Edits to a nanobody modelled against heat shock protein 15

Target, heat shock protein 15 from a Gammaproteobacteria bacterium: MRVDKWLWVARFYKTRSRAKAAVLHGKVQVNGTPIKPAKEIQLGDLVSIKEEYFSREFTVQELREQRGSAKVAQTLYEETEESIARTKEAESRRKSNFDSVLRPRAKPSKSDRRALARLKRSGGRAD

Starting nanobody, numbered sequentially along the chain: QVQLQESGGGLVQAGGSLRLSCAASGNTVSKRWFGWYRQAPGKEREFVAAINRNGRIYYADSVKGRFTISRDNAKNTVYLQMNSLKPEDTAVYYCASGGRQYWGQGTQVTVSS

Predicted starting complex, target first:
Amino acid sequence: MRVDKWLWVARFYKTRSRAKAAVLHGKVQVNGTPIKPAKEIQLGDLVSIKEEYFSREFTVQELREQRGSAKVAQTLYEETEESIARTKEAESRRKSNFDSVLRPRAKPSKSDRRALARLKRSGGRAD
Amino acid sequence: QVQLQESGGGLVQAGGSLRLSCAASGNTVSKRWFGWYRQAPGKEREFVAAINRNGRIYYADSVKGRFTISRDNAKNTVYLQMNSLKPEDTAVYYCASGGRQYWGQGTQVTVSS
């Protein structure tokens, strides 16, 4: 079963075209590897979906051909314990920072990400 | 982190049975997805059976009705009971957890005619 179809059937995306676009834009990995929309998946595959601040990871539990209700879609996957823990840690960090600074409602800009990268590099003090 | 150790492989005649074990450490078996995969020489690793955190069980069509996956939460162990074995079942069998994130070393199963 193609990964772009499965993402749509599992209701990660509202349309198959959006699921295909997400894969093409590198937002989706299977077993730690970027893939093409036509990549065939298997039960137990680890699907990673890139979010703004973190990635969420899901185990493929079922390969259903037809898109059903949201309740049915939730049975097709299981978020990994590591992904759940990572999400909680990221939310705790953001809440702590949010309480001490202004509260942005938009996603961080590319410049915010570059500033964070510079801070990590400057911690080692180069020549 | 999850560490997996397979055991129970060996040589068996066609029509015979084997029981594979996968001892897990670092996480409880009852709260994780576990799967069995196999790899025959010159072939890609293929799915055999799985049990999810809710206890739902899945089988590949090629083994359905012959193989049974189960788990023992007290022993932190997942099993694959393999009955009515065929020469085509000859492979290295791998236990996996966290989807395909964590793997054991594998155990050889050889089915002779």

Every structure and binding outcome described here is a computational prediction, not a measurement.

Mutant 1. Arginine 32 to lysine and glycine 99 to leucine are introduced into the starting nanobody, the first baseline, and the mutant is predicted to be the weaker binder. In the baseline, Arg32 in CDR1 forms a salt bridge with target Glu81, and Gly99 in CDR3 grazes target Gly44 and Thr59. The mutant cannot be placed reliably, so its contacts are unknown. Lysine keeps the charge whereas leucine adds bulk, making crowding a plausible cause.

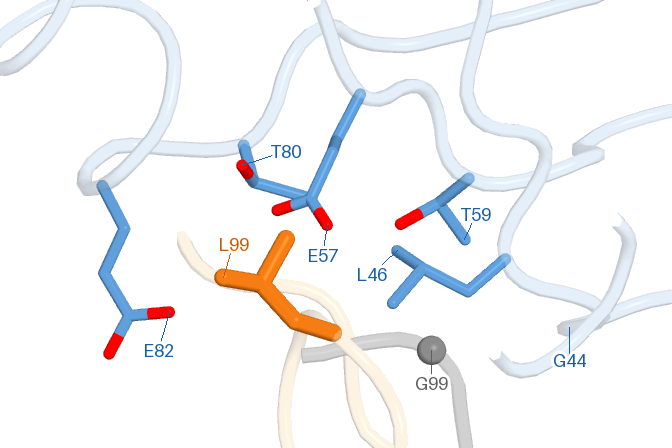
Glycine 99 to leucine is overlaid on the baseline pose near target Gly44, Leu46 and Thr59, with the old side chain gray, the new one orange and target residues blue. Each close-up shows one of several predicted models, with close polar atoms joined by dashes; some don't hold up in repeat predictions, and the text doesn't count them.

Mutant 2. Tyrosine 58 to arginine with glycine 99 to leucine amounts to a predicted downgrade in binding. Tyr58, in CDR2, originally rests against target Leu43 and Gln61 and hydrogen-bonds to the Gln61 backbone. Again no dependable pose emerges. Suspicion falls on the leucine shared with mutant 1, although neither mutant isolates it.

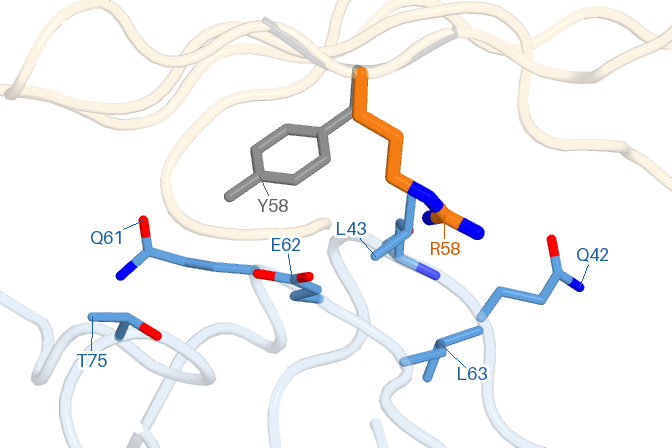
Tyrosine 58 to arginine is overlaid on the baseline pose near target Leu43, Gln61 and Glu62.

Mutant 3. With arginine 32 to serine and glycine 99 to proline in place, the binder is predicted to roughly match the baseline. Ser32 gives up the salt bridge to target Glu81, while Pro99 makes a backbone hydrogen bond to target Thr59 and lies against Glu78. The nanobody shifts, with framework Phe47 moving from target Leu43 to Gln42 and Asn52 reaching target Glu62. Gains and losses may cancel. The edits are not kept.

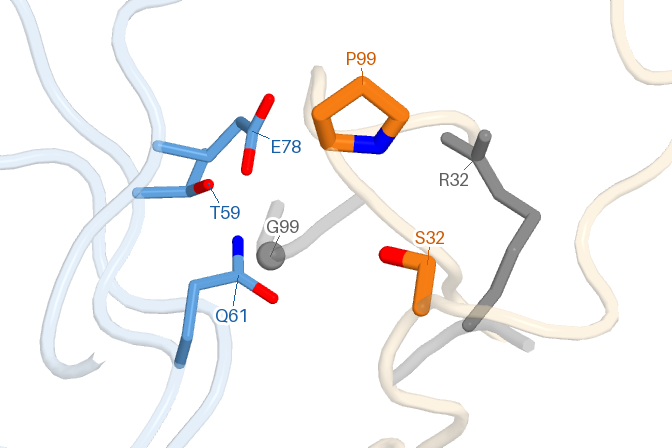
Glycine 99 to proline and arginine 32 to serine are shown near target Thr59, Gln61 and Glu78, with the baseline overlaid on the new pose.

Mutant 4. Swapping asparagine 52 to aspartate and glycine 98 to leucine is expected to leave a weaker binder. In the baseline, Asn52 in CDR2 lightly contacts target Gln61 and Glu78, and Gly98 in CDR3 skims target Leu46 and Thr59. The mutant's placement is uncertain. Repulsion between aspartate and target Glu78, or crowding by leucine, could be responsible.

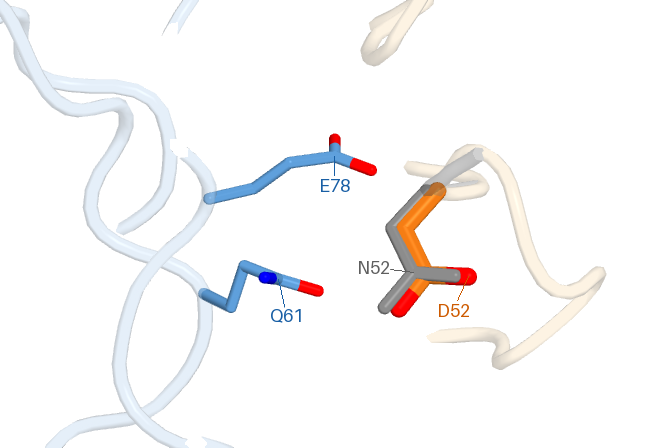
Asparagine 52 to aspartate is overlaid on the baseline pose beside target Gln61 and Glu78.

Mutant 5. Lysine 31 to glycine with tyrosine 102 to histidine gives about the same predicted affinity. Lys31 in CDR1 only brushes target Glu81, whereas Tyr102 in CDR3 lies against target Glu82 and hydrogen-bonds to it. Neither replacement keeps a stable contact, which suggests that these interactions contribute little. The baseline stands.

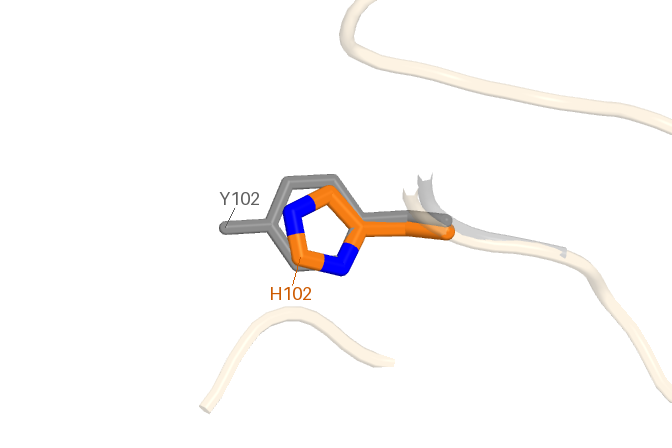
Tyrosine 102 to histidine is shown with the baseline overlaid on the new pose and no target residue near enough to draw.

Mutant 6. The mutant combining lysine 31 to glycine and arginine 100 to lysine is predicted to be much the stronger binder. Gly31 again makes no lasting contact. Like the arginine, Lys100 in CDR3 forms a salt bridge with target Asp45 and a backbone-to-backbone hydrogen bond with target Gly44. It exchanges packing against target Asn31 for a hydrogen bond to Gln42, so the smaller charged tip may fit this site better. The edits are not separated here, and the gain comes despite Trp33 leaving target Thr59 and Tyr102 easing off target Glu82. Both edits enter the baseline.

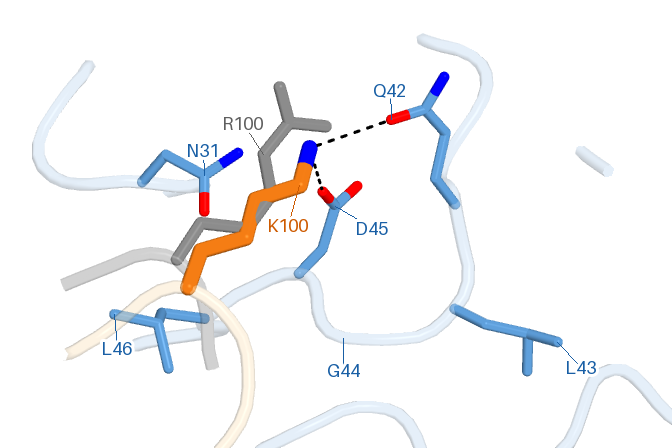
Arginine 100 to lysine is shown among target Asn31, Gln42, Gly44 and Asp45.

Mutant 7. Asparagine 52 to serine with tyrosine 58 to isoleucine represents a large downgrade in predicted binding. Ser52, like the asparagine, makes only marginal contact. Ile58 lies against target Gln61 instead of the hydrophobic Leu43 that the tyrosine covered. The pose moves, and although Arg53 gains contacts with target Glu78 and Glu81, Lys100 loses its backbone hydrogen bond to target Gly44. A short, branched side chain at 58 may hold the nanobody less well in register.

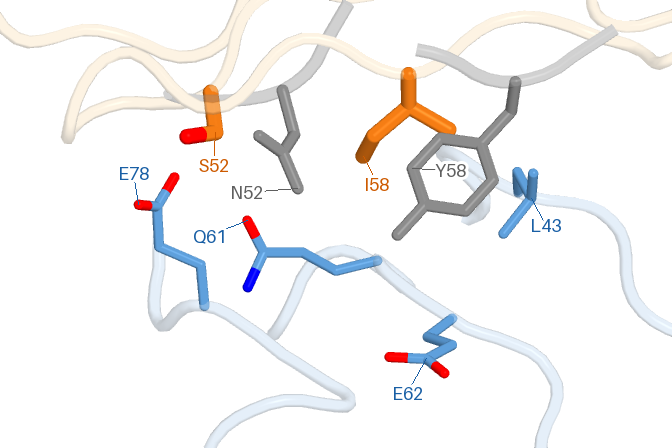
Tyrosine 58 to isoleucine and asparagine 52 to serine are shown near target Leu43, Gln61, Glu62 and Glu78.

Mutant 8. With glycine 31 to lysine and glutamine 101 to arginine in place, the binder is predicted to outbind the baseline. The restored Lys31 merely grazes target Glu81. Gln101 in CDR3 lay against target Leu46 and Thr80; Arg101 keeps the Leu46 contact and forms salt bridges with target Glu57 and Glu82. A long cationic side chain suits this patch, where a hydrophobic residue adjoins acidic ones, and is the likelier contributor. Arg32 also reaches target Glu82, Trp33 regains target Thr59, and framework Arg45 makes a backbone hydrogen bond to target Gln42. Both edits are carried forward.

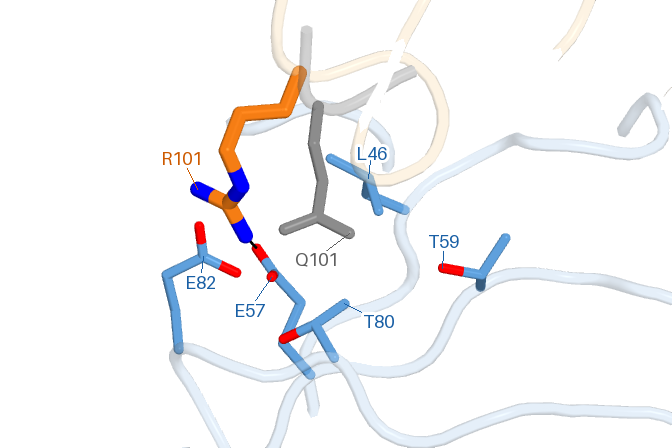
Glutamine 101 to arginine is shown among target Leu46, Glu57, Thr80 and Glu82.

Mutant 9. Swapping asparagine 52 to threonine and glycine 99 to serine is expected to leave a far weaker binder. In this baseline Asn52 hydrogen-bonds to target Gln61, whereas Thr52 bonds to Glu62 and touches Leu43. Ser99 adds no firm contact. Arg56 and Tyr58 also gain contacts with target Glu62, but Arg32, Arg45 and Arg53 lose bonds to target Glu82, Gln42 and Glu78, respectively. The new contacts seem a poor exchange for the old.

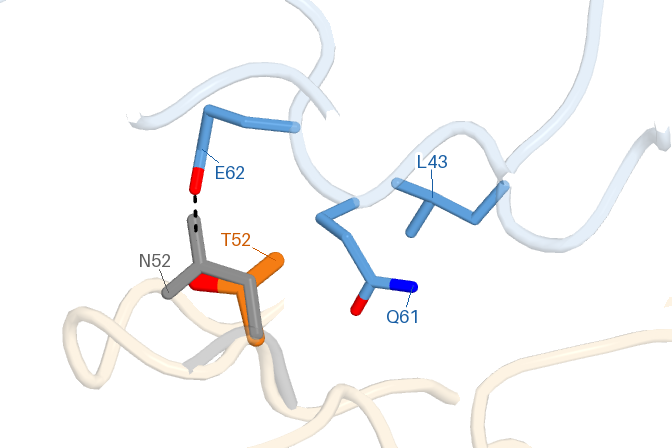
Asparagine 52 to threonine is shown near target Leu43, Gln61 and Glu62, with the baseline overlaid on the new pose.

Mutant 10. Glycine 98 to arginine with tyrosine 102 to leucine gives a large loss of predicted affinity. Arg98 gains a salt bridge with target Glu82, and Leu102 drops the tyrosine's slight contact there. Meanwhile Arg32 loses its own bridge to that glutamate, and Arg53 loses hydrogen bonds to target Glu78 and Glu79. The added arginine may simply compete for an acid that is already paired.

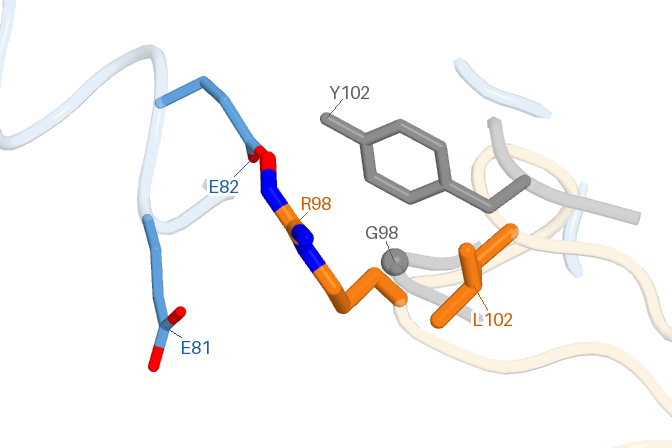
Glycine 98 to arginine and tyrosine 102 to leucine are shown near target Glu81 and Glu82.

Mutant 11. The mutant carrying arginine 32 to glutamine and asparagine 54 to arginine is predicted to be neither clearly stronger nor weaker than the baseline. Gln32 forfeits the salt bridges to target Glu81 and Glu82. Arg54 in CDR2 only skims target Glu78, as the asparagine did, while Arg53 gains contact with target Glu81. As in mutant 3, the charge at 32 seems dispensable, though the partner edit could compensate. Neither edit is kept.

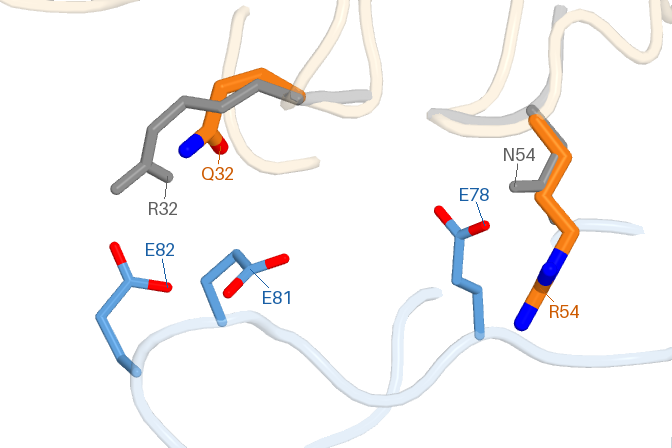
Arginine 32 to glutamine and asparagine 54 to arginine are shown near target Glu78, Glu81 and Glu82.

Mutant 12. Tyrosine 58 to arginine with tyrosine 102 to phenylalanine is roughly neutral for predicted binding. Arg58 stays against target Leu43 and trades contact with Gln61 for a salt bridge with Glu62, its long side chain apparently standing in for the ring. Phe102 brushes target Glu82 as the tyrosine did. This tolerance of Arg58 further implicates Leu99 in mutant 2, albeit on a different background. The baseline is unchanged.

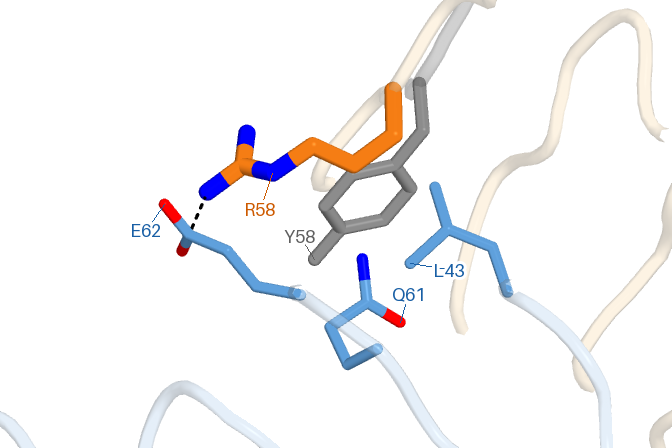
Tyrosine 58 to arginine is shown beside target Leu43, Gln61 and Glu62.

Mutant 13. With arginine 53 to tyrosine and tyrosine 58 to glutamine in place, the binder is predicted to underperform the baseline. Arg53 in CDR2 forms a salt bridge and a backbone hydrogen bond with target Glu78 and also bonds to the Glu79 backbone. Tyr53 retains only the packing against Glu78. Gln58 still contacts target Leu43 and bonds to the Gln61 backbone, while Arg32 loses target Glu82. Removing a cation from this acidic strand is the likelier cost.

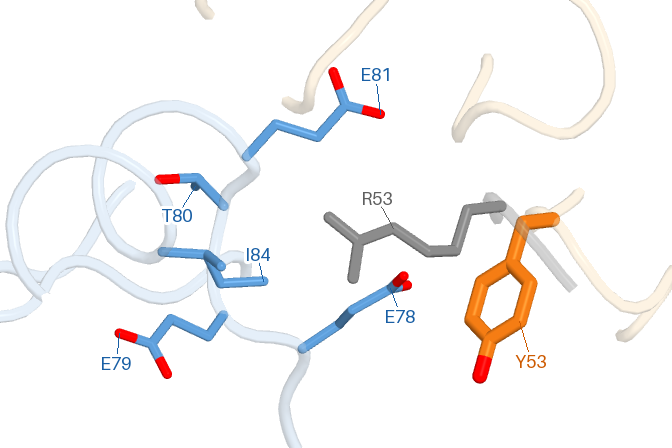
Arginine 53 to tyrosine is shown near target Glu78, Glu79 and Glu81.

Mutant 14. Swapping asparagine 52 to tyrosine and arginine 53 to tyrosine is expected to leave a much weaker binder. Tyr53 again lacks the arginine's polar contacts. Tyr52 replaces the hydrogen bond to target Gln61 with one to the Val60 backbone and lies against Thr59 and Gln61. The nanobody shifts, perhaps to accommodate the ring, and Arg32 and Arg45 lose their bonds to target Glu82 and Gln42.

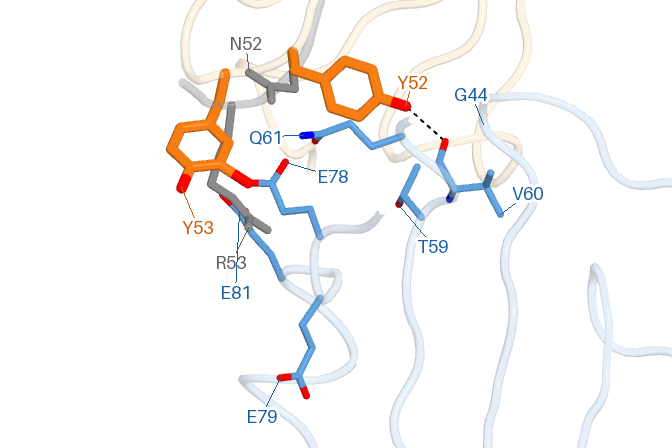
Arginine 53 to tyrosine and asparagine 52 to tyrosine are shown near target Thr59, Val60, Gln61 and Glu78.

Mutant 15. Lysine 31 to tyrosine with glycine 99 to valine gives a steep fall in predicted affinity. Tyr31 finds no stable partner, and Val99 only grazes target Thr59 and Thr80. The pose changes: Phe47 slides from target Leu43 to Gln42, Arg32 loses target Glu82 and pairs with Glu78, and Arg45 releases target Gln42. The baseline pose may leave little room at 99, since even the tolerated proline of mutant 3 comes with a shift.

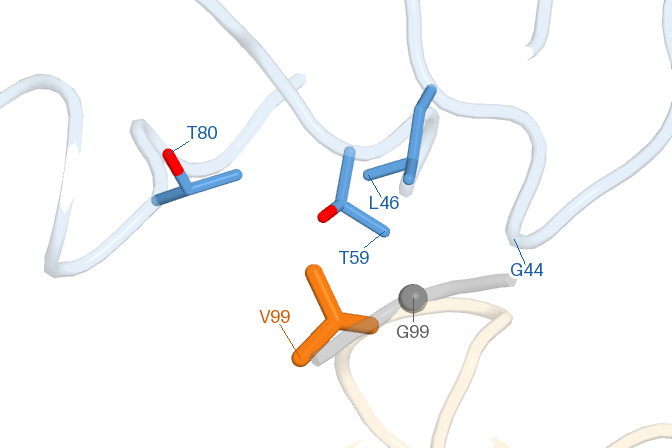
Glycine 99 to valine is shown near target Gly44, Leu46, Thr59 and Thr80.

Mutant 16. The mutant pairing glycine 98 to valine with lysine 100 to arginine is predicted to be much the weaker binder. Val98 rests against target Thr80. Arg100 preserves the contacts with target Gly44 and Asp45 but lacks the lysine's hydrogen bond to Gln42, and Arg45 and Asn52 lose their bonds to target Gln42 and Gln61. This agrees with a preference for lysine at 100, although the valine may also contribute.

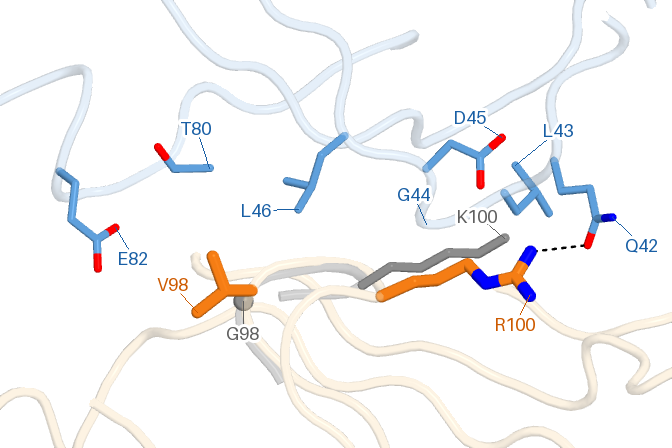
Lysine 100 to arginine and glycine 98 to valine are shown near target Gln42, Gly44, Asp45 and Thr80.

The best design is mutant 8, which differs from the start only by arginine 100 to lysine and glutamine 101 to arginine. Its interface is modelled with confidence, and it is predicted to bind far better than the starting nanobody.

Final sequence: QVQLQESGGGLVQAGGSLRLSCAASGNTVSKRWFGWYRQAPGKEREFVAAINRNGRIYYADSVKGRFTISRDNAKNTVYLQMNSLKPEDTAVYYCASGGKRYWGQGTQVTVSS

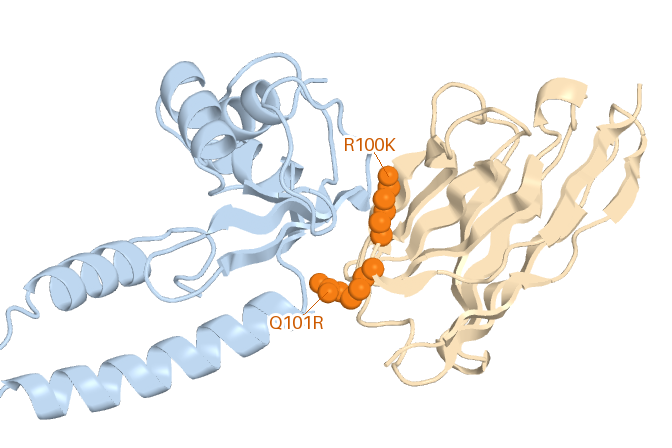
The final complex is shown with the target pale blue, the binder pale orange and the side chains that differ from the start as orange spheres.

Against this acidic surface, the predictions favor well-placed positive side chains on the binder: lysine at 100 for target Asp45 and Gln42, arginine at 101 for target Glu57, Glu82 and Leu46, and arginine at 53 for target Glu78 and the Glu79 backbone. They also favor keeping target Leu43 covered. Binder Trp33, Phe47 and Tyr58 surround it and Tyr37 bonds to its backbone; of these only 58 is varied, and arginine can serve there. Binder positions 31, 32, 54 and 102 appear more forgiving.

Because edits come in pairs, individual effects remain inferences. With that caveat, the predictions favor retaining binder Asn52 and Gly98, since every mutant replacing either fares worse, and Gly99, where only proline appears in a mutant that holds level. They argue against bulk at those glycines, tyrosine at 53, and extra charges that compete for target acids already engaged.